Changing a minibinder against a minor capsid protein

The target, a minor capsid protein or possibly one domain of it: MDLEQRLFDAIKANTGVAIKMGYLIPNEGIGLVPAPGSAVIDEDYAGNQDWRYNYSITIRTNDQESAGESLFAIQKYLDGLTELNSNDNSFVFQSLTVSSAPALIMQDTEGNSTFALDMAVFIETNKYEKG

The starting design, an 86-residue minibinder: SIFYGVAPKFLNKLEKVEKIIEKLNNGEVKDEIEKGEKIRQVRFLIKQMRDEIETEEERESVLAALQELGKRNPDIAKVVKDEMLN

This is the structural model for those sequences.
Amino acid sequence: MDLEQRLFDAIKANTGVAIKMGYLIPNEGIGLVPAPGSAVIDEDYAGNQDWRYNYSITIRTNDQESAGESLFAIQKYLDGLTELNSNDNSFVFQSLTVSSAPALIMQDTEGNSTFALDMAVFIETNKYEKG
Amino acid sequence: SIFYGVAPKFLNKLEKVEKIIEKLNNGEVKDEIEKGEKIRQVRFLIKQMRDEIETEEERESVLAALQELGKRNPDIAKVVKDEMLN
């Protein structure tokens, strides 16, 4: 399922923000990371499933103004998102909700701040097949 | 204008429903499969708004907005009826 890659590519292409896939954010950078609480939220007898996938955009930086500008640009794009197409037909996009606006979540004693924007992405899959 | 009196928390989803209706009406869907996907997407958005309703005033304003949108497309009118009016 290519949801994370499609979301990453769409954000990068439509905001110009230099995000990374967020499984490695060792220093400064902006990353897309999976968040806890992803689950099937509905299913029918034909095996169509509605999923909630939680993601965060996380930025670690010493430039709080630039971080805010980047995350608000991303939020503005995501707020208008009506279409996100799978390249392999593994999902059908339903909606995206920004579940937590950009906020400072941590600041260390070295002057680096961590900001996050949280989202819930709602998709439809079929557990038996999608062809 | 058709969204007058609707609480801000519903506006984003109502605007998305409107954009999807425009896509359906302008022939921007390529086949019956994509049409079905768009109708299911609208149904999902309506269910989300329904779950966010906290007051009768909110319910009445959301329903009125959705009924106005439904006038633009018969398939959407049916979805609004099914999800909001039972």

The site on the target spans strand residues V92 to T97, further strand residues such as D50, F122 and E124, and a helix end and loop running from D79 to E83. The binder meets it with its first and second helices. All structures and binding effects described here are computed predictions, not measurements. Each step makes changes to the binder that is best so far, the incumbent, and is judged against it.

What do E18M and K30E do, given that neither original residue keeps a steady contact with the target? The step is expected to hurt, so the starting design remains the incumbent. Neither replacement holds a contact either, and the interface offers no explanation.

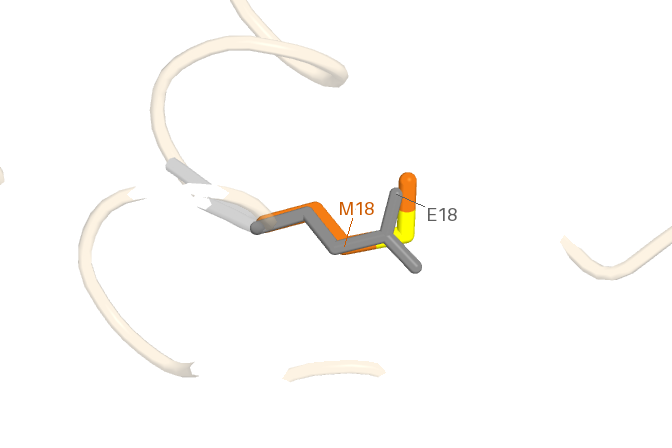
E18M is shown with no target residue near enough to draw; in the close-ups, old side chains are gray, new ones orange and target residues blue. The close-ups each come from a single predicted structure, whose polar contacts are dashed; only those that persist from model to model count as bonds in the text.

How does the binder fare with K16L and F44I? K16, on the first helix, hydrogen-bonds to the target's backbone at D79 and L96 and lies against G80 and T82. F44, on the second, rests on the target's I41, D50, Q94, S95 and F122. The pair is predicted to destabilize the complex greatly, leaving no reliable binding arrangement. Leucine's side chain cannot donate hydrogen bonds and isoleucine lacks the broad ring, so either loss could matter.

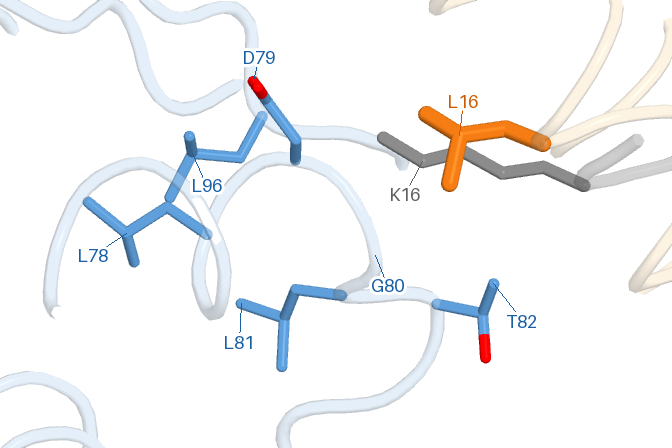
K16L is shown with target residues L78 to T82 and L96.

What if K16S is paired with E37L, replacing both that lysine and a second-helix glutamate that leans on the target's V92? This is expected to hurt badly, and the binder cannot be placed with confidence. Serine is probably too short for lysine's backbone bonds, though the two changes are not separated.

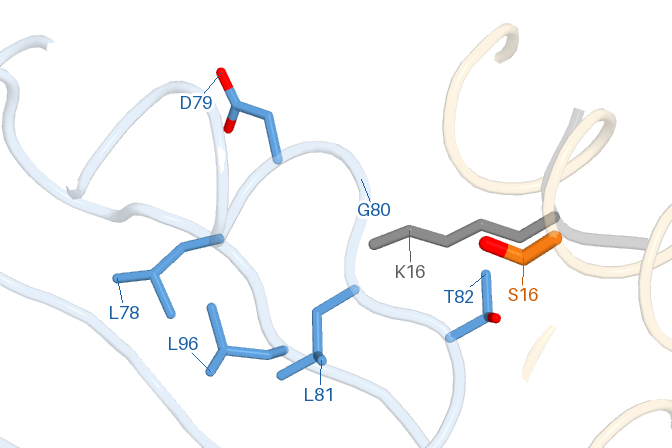
K16S is shown with target residues L78 to T82 and L96.

What follows from I2Y, P8G and L45K? I2 and P8 have no lasting target contact, while L45 only grazes the target's S95. A large destabilization is predicted, with no dependable pose. The old contacts explain little, but a flexible glycine or a charge replacing leucine might disturb the binder's own helices.

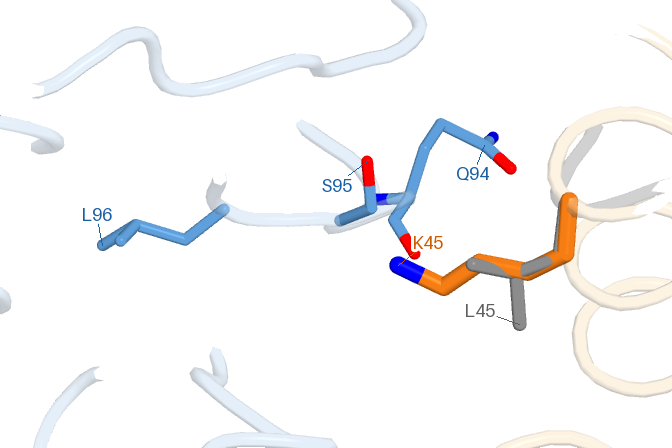
L45K, laid onto the earlier pose, is shown with target residues Q94, S95 and L96.

What happens with E37R and R40I? E37 touches the target's V92, and R40, a turn further along, lies against the target's E124 and forms a salt bridge with it. The step is expected to hurt severely, and no convincing pose emerges. Isoleucine cannot pair with a carboxylate, which may be the cause, although the charge reversal at 37 could contribute.

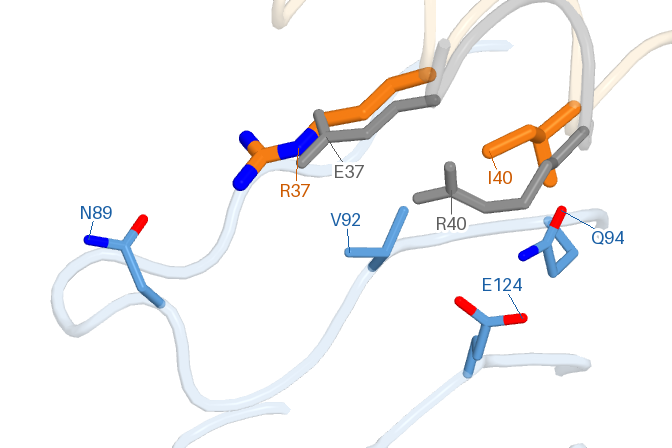
E37R and R40I are shown with target residues N89, V92, Q94 and E124.

How do N12L, K19L and E37L compare with the incumbent? N12 hydrogen-bonds to the target's D79 backbone, K19 rests on its T82, and E37 on its V92. Together they are predicted to destabilize the complex. Each leucine touches its predecessor's partner, but the bond from position 12 is gone. Binder K16 trades its bond to the target's D79 for one to L81, binder K23 gains one to T82, and binder F44 leaves the target's I41. Nonpolar contact may be a poor substitute along this polar edge.

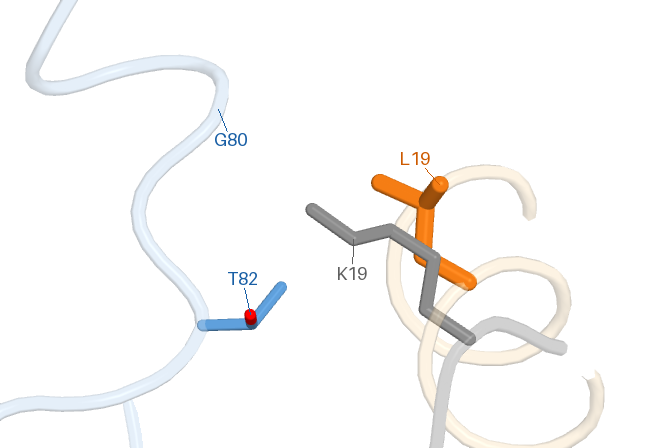
K19L is shown with target residues G80 and T82.

What is the effect of K13Y, K23I and R40Q? K13 just brushes the target's T97, while K23 and R40 form salt bridges with its E83 and E124. The predicted destabilization is large, with no trustworthy pose. Removing positive charges that face an acidic surface is a plausible reason.

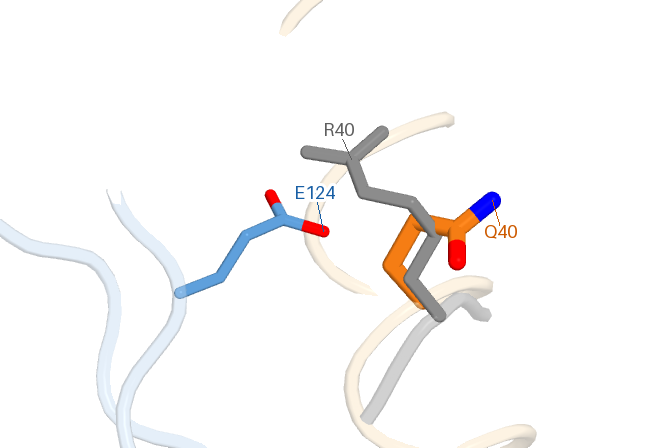
R40Q, laid onto the earlier pose, is shown with target residue E124.

What about K16R with F44I, replacing the lysine bonded to the target's backbone and the ring lying over its strands? The step is expected to hurt. The binder sits differently, with R16 only skimming the target's V92, F93, Q94 and E124, and I44 touching T82 and S95. Keeping the charge at 16 does not preserve the arrangement here, perhaps because the ring at 44 helps set it.

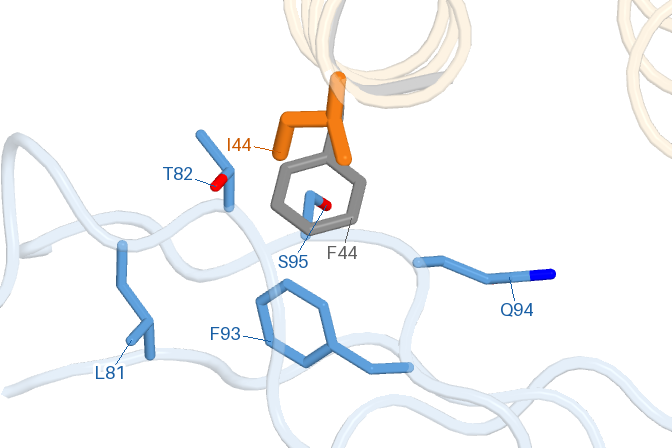
F44I, with the old binder laid onto the new pose, is shown with target residues L81, T82 and F93 to S95.

Where do I2L, E37Q and L45K lead? I2 has no steady partner, E37 meets the target's V92, and L45 scarcely reaches its S95. They are predicted to destabilize the complex sharply, and the pose becomes uncertain. L45K has now appeared in both this and an earlier large loss, making it a suspect, though it is never tested alone.

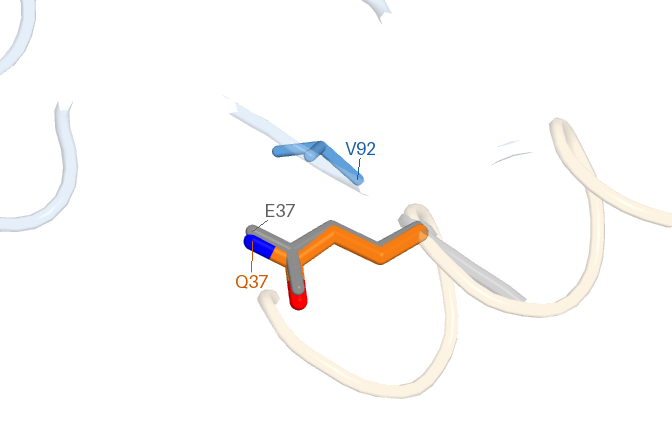
E37Q, laid onto the earlier pose, is shown with target residue V92.

What comes of N12T and F44L, which replace the asparagine bonded to the target's D79 backbone and the ring beside its F122? The pair is expected to hurt greatly, with no well-defined pose. Threonine may not reach the backbone, and leucine, like isoleucine, may cover too little of the strand surface.

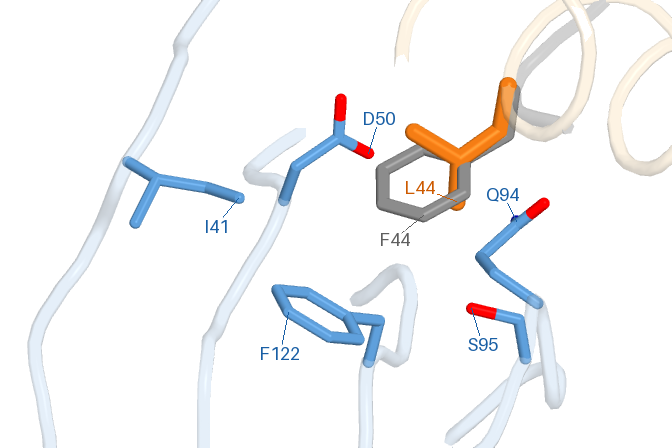
F44L, laid onto the earlier pose, is shown with target residues I41, D50, Q94, S95 and F122.

How do Y4A, I20V and E37Q fare, when only E37 has a steady target partner, V92? They are predicted to stabilize the complex, and all three enter the new incumbent. Q37 still rests on V92, and A4 and V20 make no steady contact, so the contacts do not explain the gain. Shedding a negative charge near an acidic target might help. E37Q is at least tolerated, pointing to its companions in the earlier loss.

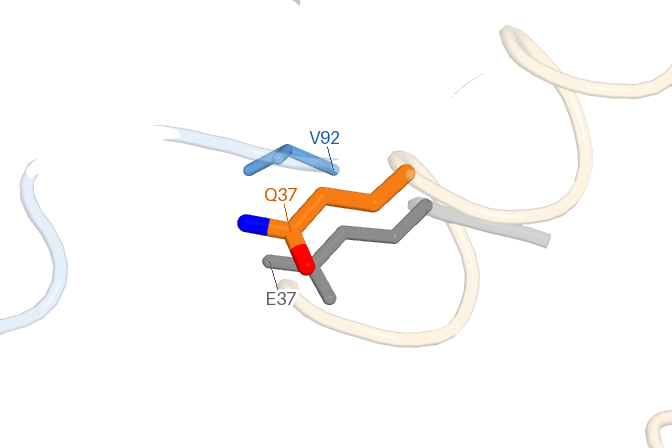
E37Q is shown with target residue V92.

What do K16N and I33K do? K16 bonds to the target's backbone at D79 and L96 and touches G80 and T82, while I33, on the second helix, has no steady contact. The step is expected to help, and both changes are kept. N16 retains only the T82 contact, but K33 forms a salt bridge with the target's E129. Binder R40 now touches the target's N48, binder Q41 switches a backbone bond from T82 to F93, and binder K47 loses its salt bridge with D42. The new charge pair may contribute, and lysine at 16 is evidently dispensable in this setting.

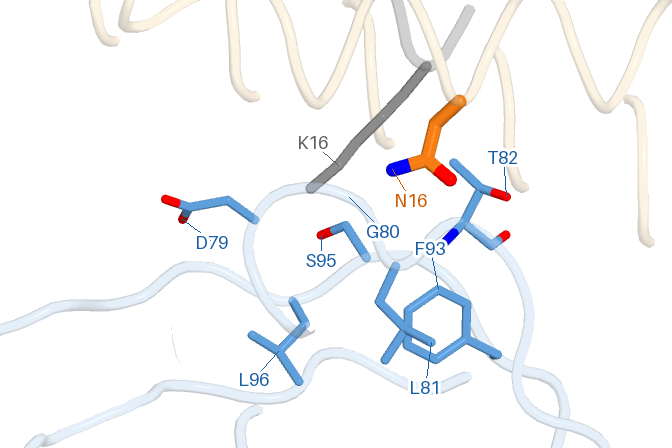
K16N is shown with target residues D79 to T82, F93, S95 and L96.

What happens with G5E, N16K and E52L? N16 lies against the target's T82, and the other two have no steady contact. This is predicted to destabilize the complex, so the incumbent stands. K16 keeps T82 and bonds to the target's L81 backbone, binder K47 regains D42, and E5 and L52 make no steady contact. The added bonds do not account for the loss.

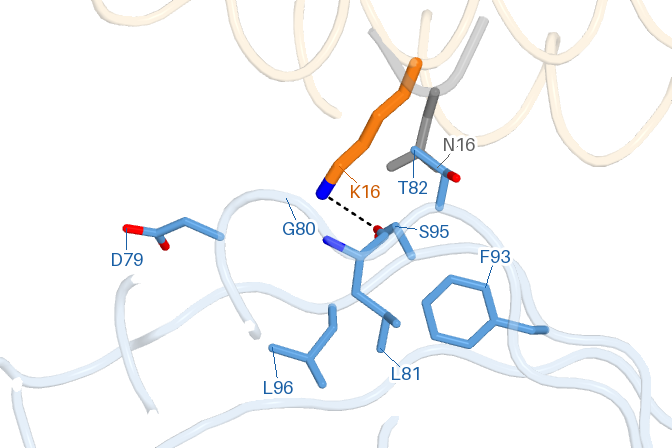
N16K is shown with target residues D79 to T82, F93, S95 and L96.

How does the second helix respond to Q41R and Q48F? Binder Q41 bonds to the target's backbone at F93 and Q94 and rests on Q94, while binder Q48 bonds to S95 and touches F122. Stabilization is predicted, and both changes join the incumbent. R41 keeps those backbone bonds, adds one to the target's T82, and lies along F93 and Q94. F48 gives up the S95 bond but stays against F122. Binder K13 now bonds to the target's S95 and T97, while binder F44 leaves the target's I41. Arginine's long, donor-rich side chain seems suited to linking loop and strand, and an aromatic pairing at 48 may also help.

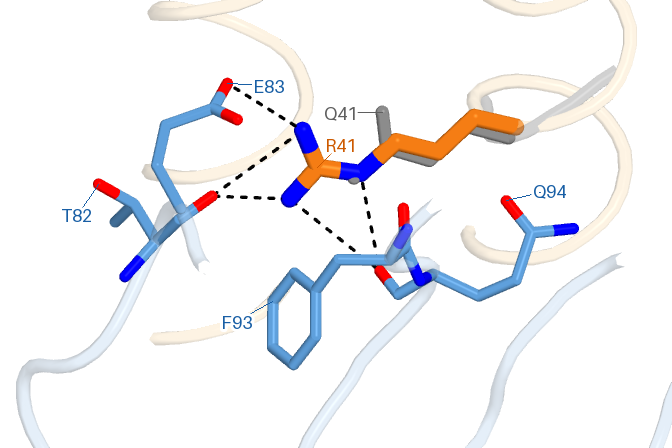
Q41R is shown with target residues T82, E83, F93 and Q94.

What if N16K and F48Q replace the residues touching the target's T82 and F122? The step is expected to hurt, and neither is kept. K16 bonds to the target's L81 backbone, Q48 bonds to S95 but leaves F122, and binder F44 regains the target's I41. Meanwhile binder N12 loses its bond to L81, and binder K13 its hold on S95. Lysine may compete with N12 for that backbone, or the lost aromatic contact may be responsible.

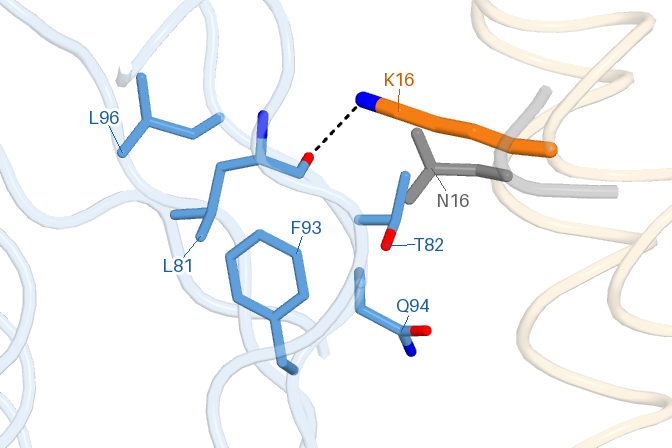
N16K is shown with target residues L81, T82, F93, Q94 and L96.

What results from N16H, R40N and L45N? N16 touches the target's T82, R40 meets its N48 and pairs with E124, and L45 grazes Q94 and S95. A large destabilization is predicted, with no credible pose. Losing the salt bridge fits the other replacements of R40, though either accompanying change could matter.

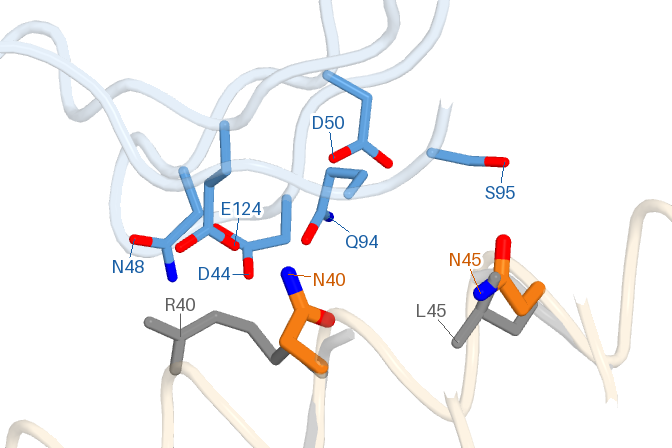
R40N and L45N, laid onto the earlier pose, are shown with target residues D44, N48, D50, Q94, S95 and E124.

The best design overall carries Y4A, K16N, I20V, I33K, E37Q, Q41R and Q48F. It is predicted to form a far more stable complex than the start, with a confidently modelled interface. Its sequence is: SIFAGVAPKFLNKLENVEKVIEKLNNGEVKDEKEKGQKIRRVRFLIKFMRDEIETEEERESVLAALQELGKRNPDIAKVVKDEMLN

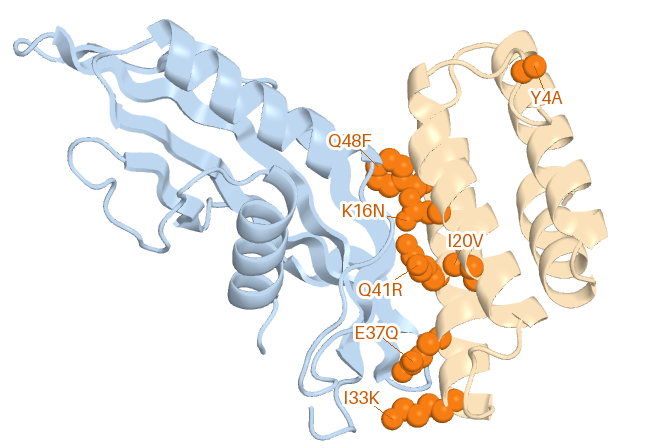
The whole final complex is shown with the target pale blue, the binder pale orange and the changed side chains as orange spheres.

For this target, the predictions favor a second helix with positive side chains at 33 and 40 facing the target's E129 and E124, arginine at 41 bonding to its T82, F93 and Q94 backbone, and aromatic rings at 44 and 48 against its F122. Neutral glutamine at 37 fits beside the target's V92. On the first helix they favor polar residues: N12 for the target's D79 and L81 backbone, K13 for its S95 and T97, and N16 and K19 against its T82. They disfavor aliphatic replacements for binder N12 or F44, removing the charge from R40, and polar or charged replacements for L45. Because changes always came in groups, each single-position preference remains an inference.